Side-chain replacements in a minibinder against a bacterial MazG-like protein

The target was a bacterial MazG-like protein, or possibly one domain of it. Its binding site ran along a helical surface of mixed hydrophobic and charged residues, with a loop at either end.

Target sequence: MKNMNFSEVVERSIQLRKVYHRLERQYHEKEWTVEEDALAFLTDAGLVGRLIMSQQGRWPTNGETESELEHKIGECIWWLINLAERTNIDSGEALEKFLSKTEKKLED

Starting binder sequence: MTKEEYQKKDDEIMDDFYKKRSKIMSEFSKVEKSDPDYSKILQKAMQELLDILDEMYKKDNKLYKEYQ

Structure prediction before any mutation:
Amino acid sequence: MKNMNFSEVVERSIQLRKVYHRLERQYHEKEWTVEEDALAFLTDAGLVGRLIMSQQGRWPTNGETESELEHKIGECIWWLINLAERTNIDSGEALEKFLSKTEKKLED
Amino acid sequence: MTKEEYQKKDDEIMDDFYKKRSKIMSEFSKVEKSDPDYSKILQKAMQELLDILDEMYKKDNKLYKEYQ
């Protein structure tokens, strides 16, 4: 399997969101706002939590938990990349800063 | 209850959540950003979404306790 670098992930995520914006304009007369994107992320993150409860055996559901969890994790990554883009944050830089700062704290 | 009854009731909990989410998002999407009450309406929508998440978690937990 070919590995995408993070810049390729970001570029693909942004291009997909542009396609959705065109469809939103076509069918709903306007694009979702960044606030609407944030609300969608909020609830999708909650659904990841529910799927983790199921995957860990606490709330056993039907047999599709693993594929649904995989889908929602990918979707949440996509939402965060979109939110970063719409707020003028480089998501790769944001993640690198967090990792570097945290690693430094744990060194003593 | 049987495993099948549990799974059906759990599906109903998830379906109810999705219906409520769709309604909240659809109604909020009608609000223009220029509305002088936009921030209040957004905060209400956010709180409503948090409430239905909490409701779903509570229902799932209660249903699982009844199943055990």

The 68-residue binder laid two helices across the target's Leu39, Thr43, Leu47 and Arg50. The loop joining them lay near target Glu35, and their far ends met the target loop from Arg58 to Asn62. All structures and outcomes described here were computed predictions, and none was measured. Each candidate was built on and compared with the current lead, initially the starting binder. Replacements always refer to binder residues.

1. The sequence containing Asp11Asn/Lys33Tyr/Leu50Glu was predicted to bind more loosely and was set aside. In the lead, the binder's loop residue Lys33 formed a salt bridge with target Glu35, its Leu50 rested against target Leu42, and its Asp11 grazed target Asn62. The candidate could not be placed reliably on the target. Losing the salt bridge or putting a charge at a hydrophobic contact may have hurt, but the effects could not be separated.

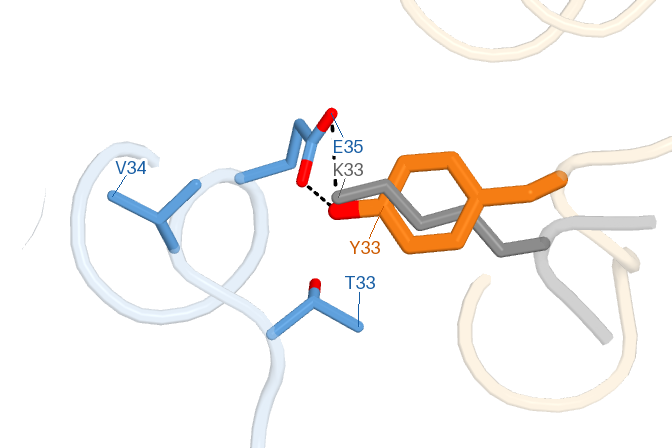
Lys33Tyr beside target Thr33, Val34 and Glu35, with the old side chain in gray, the new one in orange and target residues in blue. In every panel, a dashed line is a polar contact in that particular model; some don't hold up in repeat predictions, and the text doesn't count them.

2. The predicted consequence of Met14Arg/Leu49Asn/Asn61Met was weakened binding, so the lead stood. Binder Met14 had lain against target Arg50, Leu49 against target Leu39 and Thr43, and Asn61 just within reach of target Trp59. No dependable new arrangement emerged. Repulsion between arginines and the loss of a hydrophobic contact were both plausible causes.

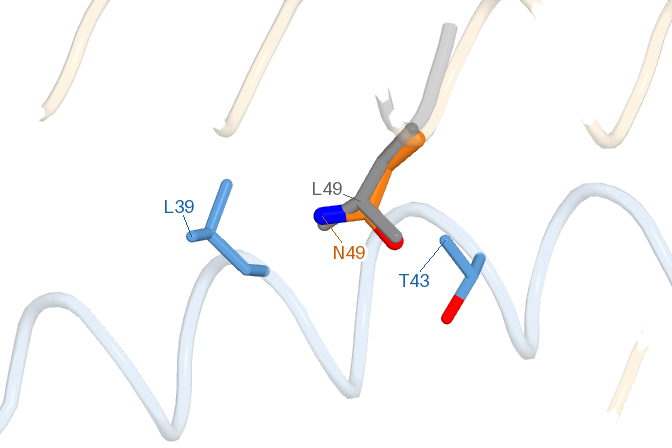
Leu49Asn with target Leu39 and Thr43.

3. When Ser29Lys/Lys30Trp/Lys33His was modeled, the complex was destabilized, and the candidate was dropped. These positions spanned the end of the first helix and the following loop. Binder Ser29 had made a backbone hydrogen bond with the target's Lys30, which the binder's own Lys30 only brushed. The salt-bridge partner of target Glu35 was again removed, but with several replacements and an uncertain structure, the cause remained open.

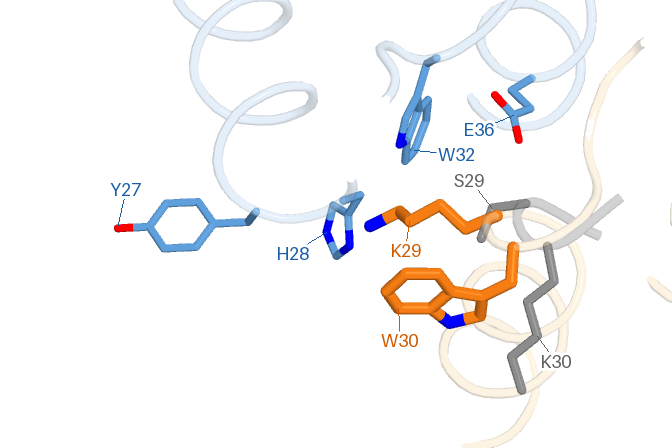
Ser29Lys/Lys30Trp with target Tyr27, His28, Trp32 and Glu36.

4. The computed outcome of Ser29Glu/Val31Asp/Tyr38Asn for engagement of the target was a loss, leaving the lead unchanged. Binder Ser29 and Val31 had made backbone hydrogen bonds with target Lys30, while Tyr38, on the second helix, leaned on target Glu35. The new geometry was unresolved. Added acids may have been unwelcome near target Glu35 and Glu36, or the aromatic ring may have been missed.

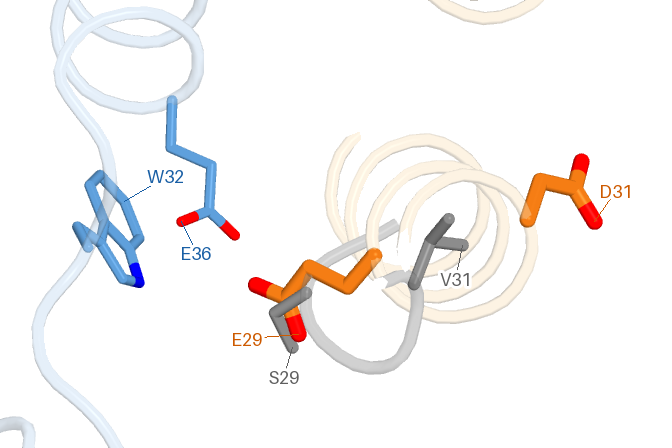
Ser29Glu/Val31Asp with target Trp32 and Glu36.

5. The sequence containing Gln7Tyr was predicted to bind more tightly and became the current lead. Early in the first helix, glutamine had touched target Thr61 and Asn62 and hydrogen-bonded to the Thr61 backbone. Tyrosine gave up that bond, kept both neighbors and also reached target Pro60. Aromatic rings pack well against proline, and the broader contact probably outweighed the lost bond.

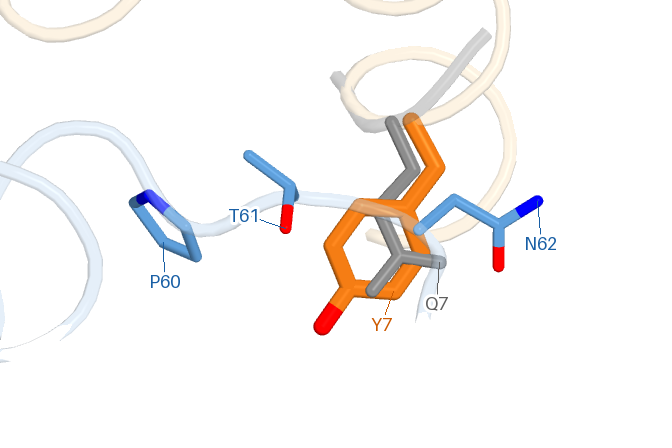
Gln7Tyr with target Pro60, Thr61 and Asn62.

6. The predicted consequence of Asp37Asn was preserved binding, and it was not carried forward. Neither side chain at this loop position made lasting contact with the target. A hydrogen bond appeared between binder Tyr38 and target Thr33 but brought no evident benefit.

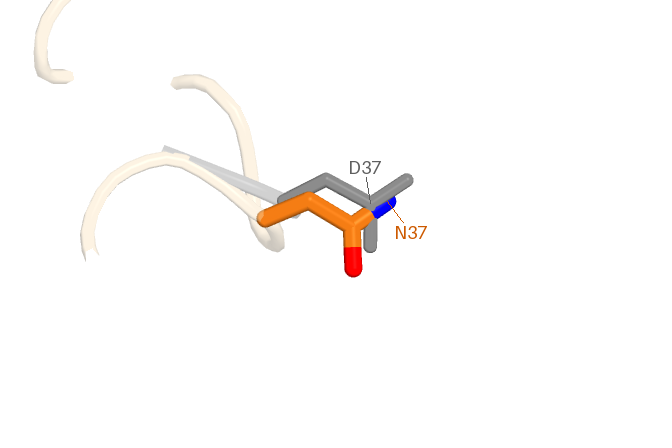
Asp37Asn, with no target residue near enough to be drawn.

7. When Met56Lys was modeled, the complex was severely destabilized, and the lead was retained. Methionine, on the second helix, had lain against target Leu47 and Arg50, whereas the lysine variant had no trustworthy placement. Lysine is similarly long and flexible, but its positive charge would probably sit poorly beside a leucine and an arginine.

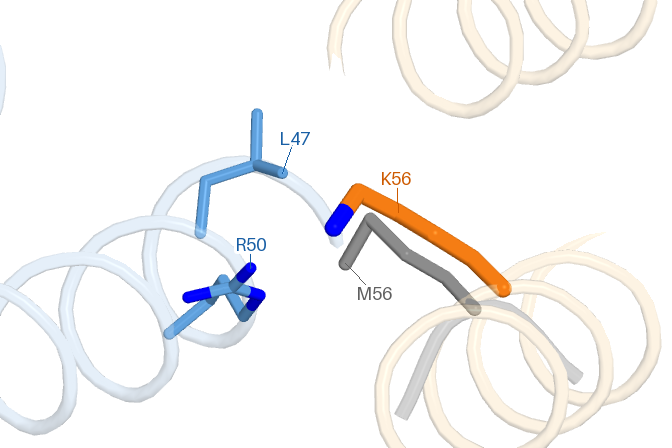
Met56Lys with target Leu47 and Arg50.

8. The computed outcome of Asp60Ile for engagement was essentially no change, so aspartate stayed. This second-helix residue had formed a salt bridge with target Arg50 and touched target Trp59. Isoleucine packed against both, while binder Met56 lost contact with target Leu47. Nonpolar contact apparently made up for the charge pair.

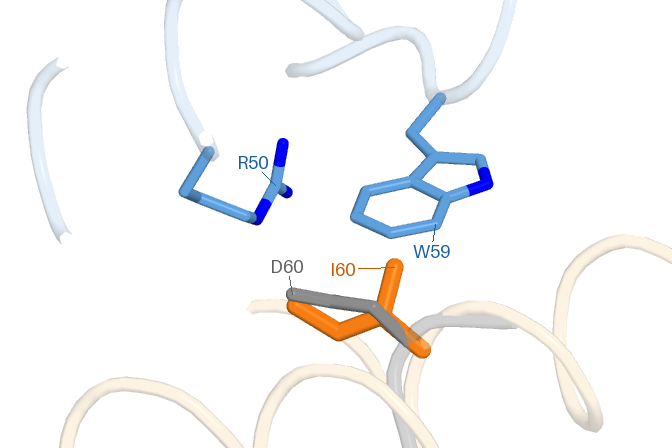
Asp60Ile with target Arg50 and Trp59.

9. The sequence containing Asn61Asp bound with about the same predicted tightness and was not adopted. On the second helix, both of these similarly sized side chains rested against target Trp59. The added negative charge found no salt-bridge partner.

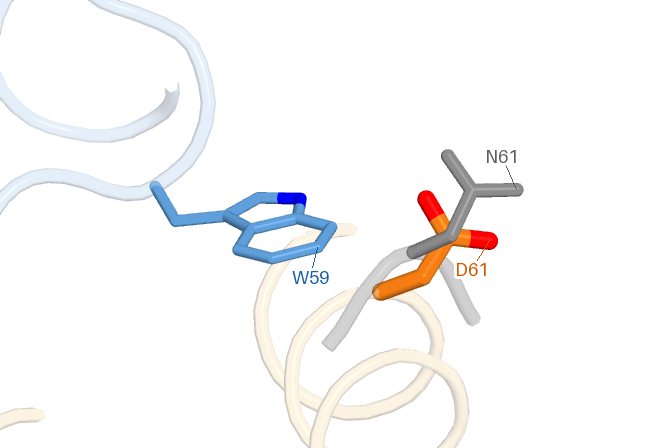
Asn61Asp with target Trp59.

10. The modeled consequence of Asp10Tyr was preserved binding, and the lead stood. The first-helix aspartate had formed a salt bridge with target Arg50. Tyrosine instead lay against target Arg50, Trp59 and Thr61, with a backbone hydrogen bond to Arg50 and a hydrogen bond to target Ser54. This wider set of contacts seemingly only repaid the lost salt bridge.

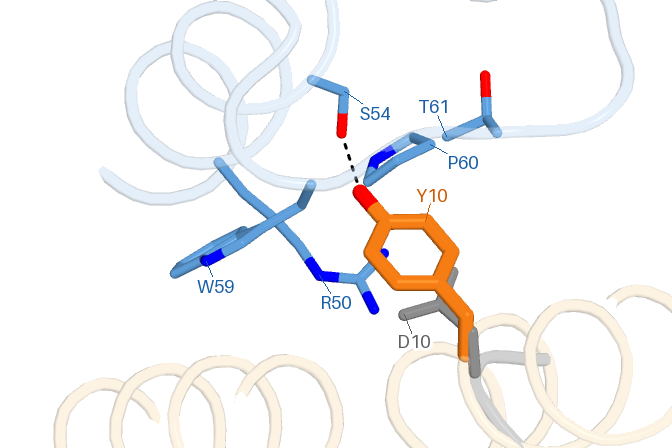
Asp10Tyr with target Arg50, Ser54, Trp59, Pro60 and Thr61.

11. When Asn61Glu was modeled, the complex was stabilized, and this candidate became the current lead. Glutamate kept asparagine's contact with target Trp59, added a hydrogen bond to it and formed a salt bridge with target Arg58. Elsewhere, binder Ser29 gained a hydrogen bond to target Glu36. Since aspartate had offered the same charge without benefit, glutamate's extra methylene probably supplied the necessary reach.

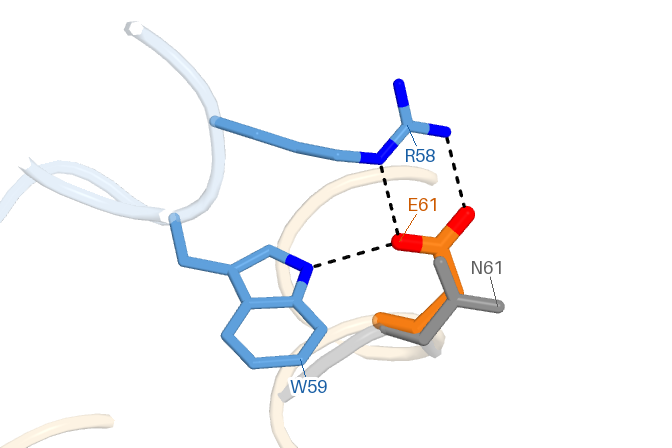
Asn61Glu with target Arg58 and Trp59.

12. The predicted outcome of Tyr6Asn for engagement was a large loss, so tyrosine stayed. Near the start of the first helix, it had packed against target Pro60 and hydrogen-bonded to that residue's backbone. Asparagine still touched the proline but lacked the bond. Binder Glu61 also lost its salt bridge to target Arg58 and its packing against target Trp59, and binder Tyr57 left target Gly49. New contacts from binder Asp10 and Asp11 did not compensate, suggesting that the tyrosine helped seat this whole end of the binder.

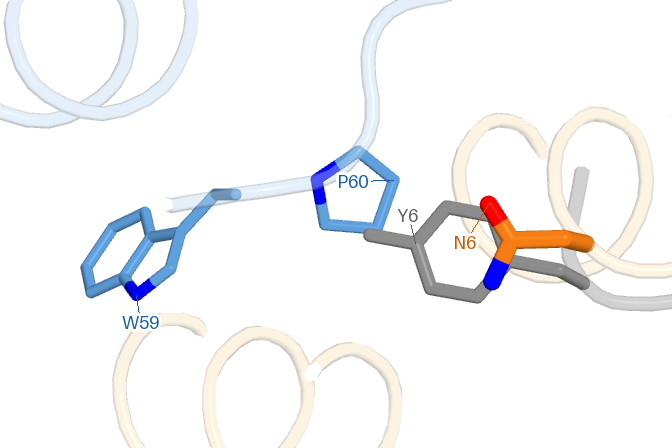
Tyr6Asn with target Trp59 and Pro60.

13. The sequence containing Leu42Phe/Glu48Gln/Tyr64Trp was predicted to bind far more tightly and became the current lead. All three positions lay on the second helix. Like their predecessors, Phe42 met target Glu35 and Leu39, Trp64 met target Arg58, Trp59 and Pro60, and Gln48 had no persistent partner. Binder Phe28 gained contact with target Glu35, and binder Arg21 no longer sat near the like charge of target Lys72. However, binder Tyr6 lost its hydrogen bond, and binder Glu32 lost its salt bridge to target Lys30. Larger aromatic surfaces may have filled the existing contacts better, but no single replacement could be credited.

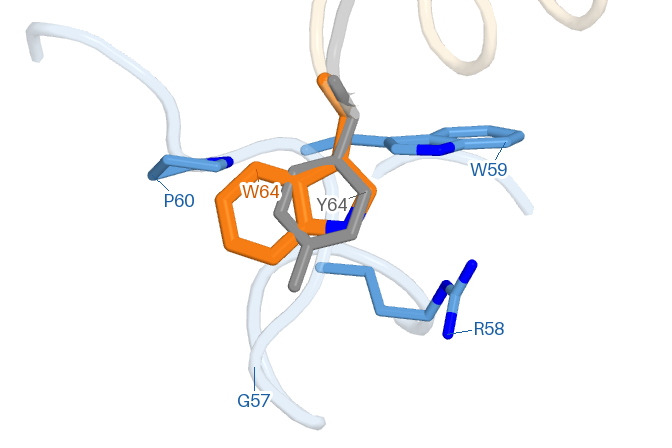
Tyr64Trp with target Gly57, Arg58, Trp59 and Pro60.

14. The predicted consequence of Asp60Leu was preserved binding, and it was not kept. Like isoleucine earlier, leucine traded the salt bridge with target Arg50 for packing against it and still touched target Trp59. The exchange again appeared roughly even.

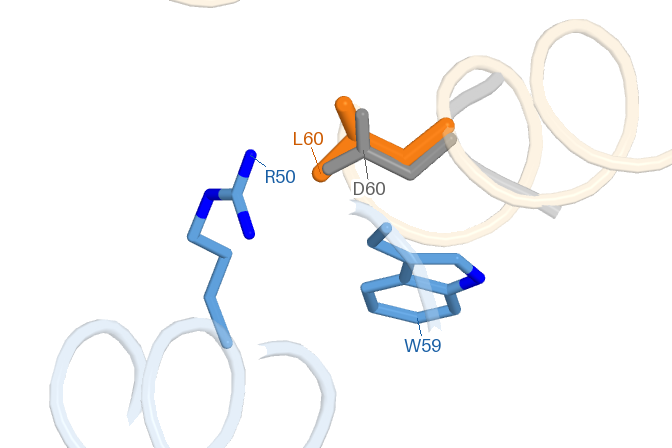
Asp60Leu with target Arg50 and Trp59.

15. When Arg21Asp was modeled, the complex was largely unaffected, and the lead stood. This first-helix arginine had packed against and hydrogen-bonded to target Thr43, and aspartate kept a hydrogen bond there. Binder Phe17, Val31 and Tyr38 gained contacts, while binder Tyr57 lost its bond to the backbone of target Arg50. The charge reversal may have been tolerated because the arginine's original salt bridge to target Asp44 was already absent in the lead.

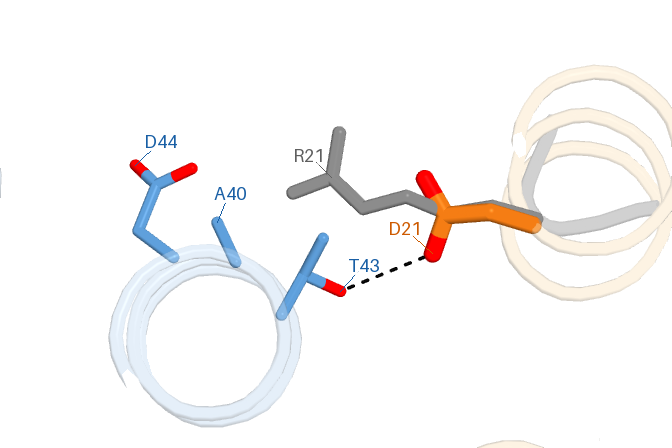
Arg21Asp with target Ala40, Thr43 and Asp44.

16. The computed outcome of Met56Ala for engagement was no appreciable change, and methionine was retained. Alanine gave up the contacts with target Leu47 and Arg50 at little apparent cost. The earlier setback with lysine therefore probably came from the charge it introduced, rather than from the removal of methionine.

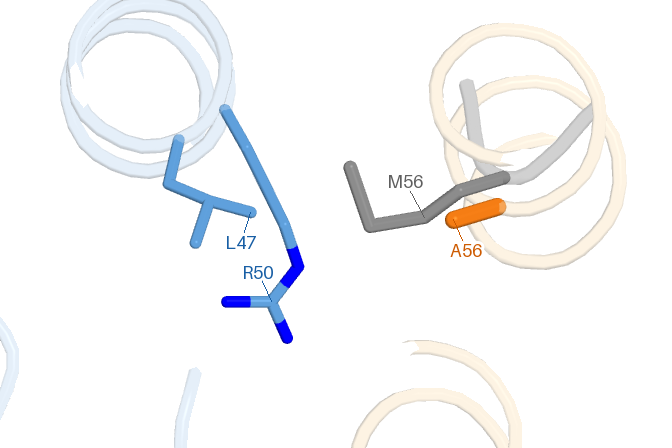
Met56Ala with target Leu47 and Arg50.

The best design overall was candidate 13, carrying Gln7Tyr/Leu42Phe/Glu48Gln/Asn61Glu/Tyr64Trp. It was predicted to bind far better than the starting binder, and its interface was modeled with confidence.

Final binder sequence: MTKEEYYKKDDEIMDDFYKKRSKIMSEFSKVEKSDPDYSKIFQKAMQQLLDILDEMYKKDEKLWKEYQ

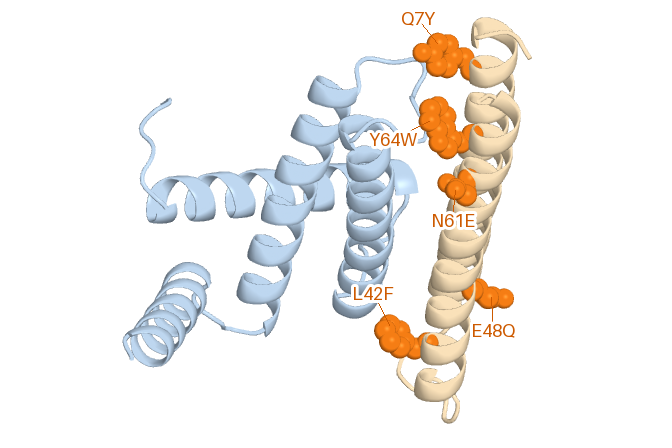
The final complex, with the target in pale blue, the binder in pale orange and side chains that differ from the start as orange spheres.

The predictions favored a binder that surrounded the target's Arg58 to Asn62 loop with aromatic side chains and a well-placed acid. That meant tyrosine at binder positions 6 and 7, and at 61 a glutamate long enough to reach target Arg58. Binder Trp64 on that same loop and Phe42 against target Glu35 and Leu39 were favored as a set with Gln48. Between these ends, hydrophobic binder residues such as Phe17, Met25, Phe28, Leu49 and Leu50 covered the target's helical leucines, although none was tested alone.

Binder positions 10, 21, 37 and 60 accepted the alternatives tried without gain, and position 56 tolerated alanine. The predictions argued most strongly against lysine at 56, beside target Arg50, and against shrinking binder Tyr6 to asparagine. Less conclusively, they disfavored combined replacements that put polar or charged groups on the binder's hydrophobic face or reworked the region around its connecting loop.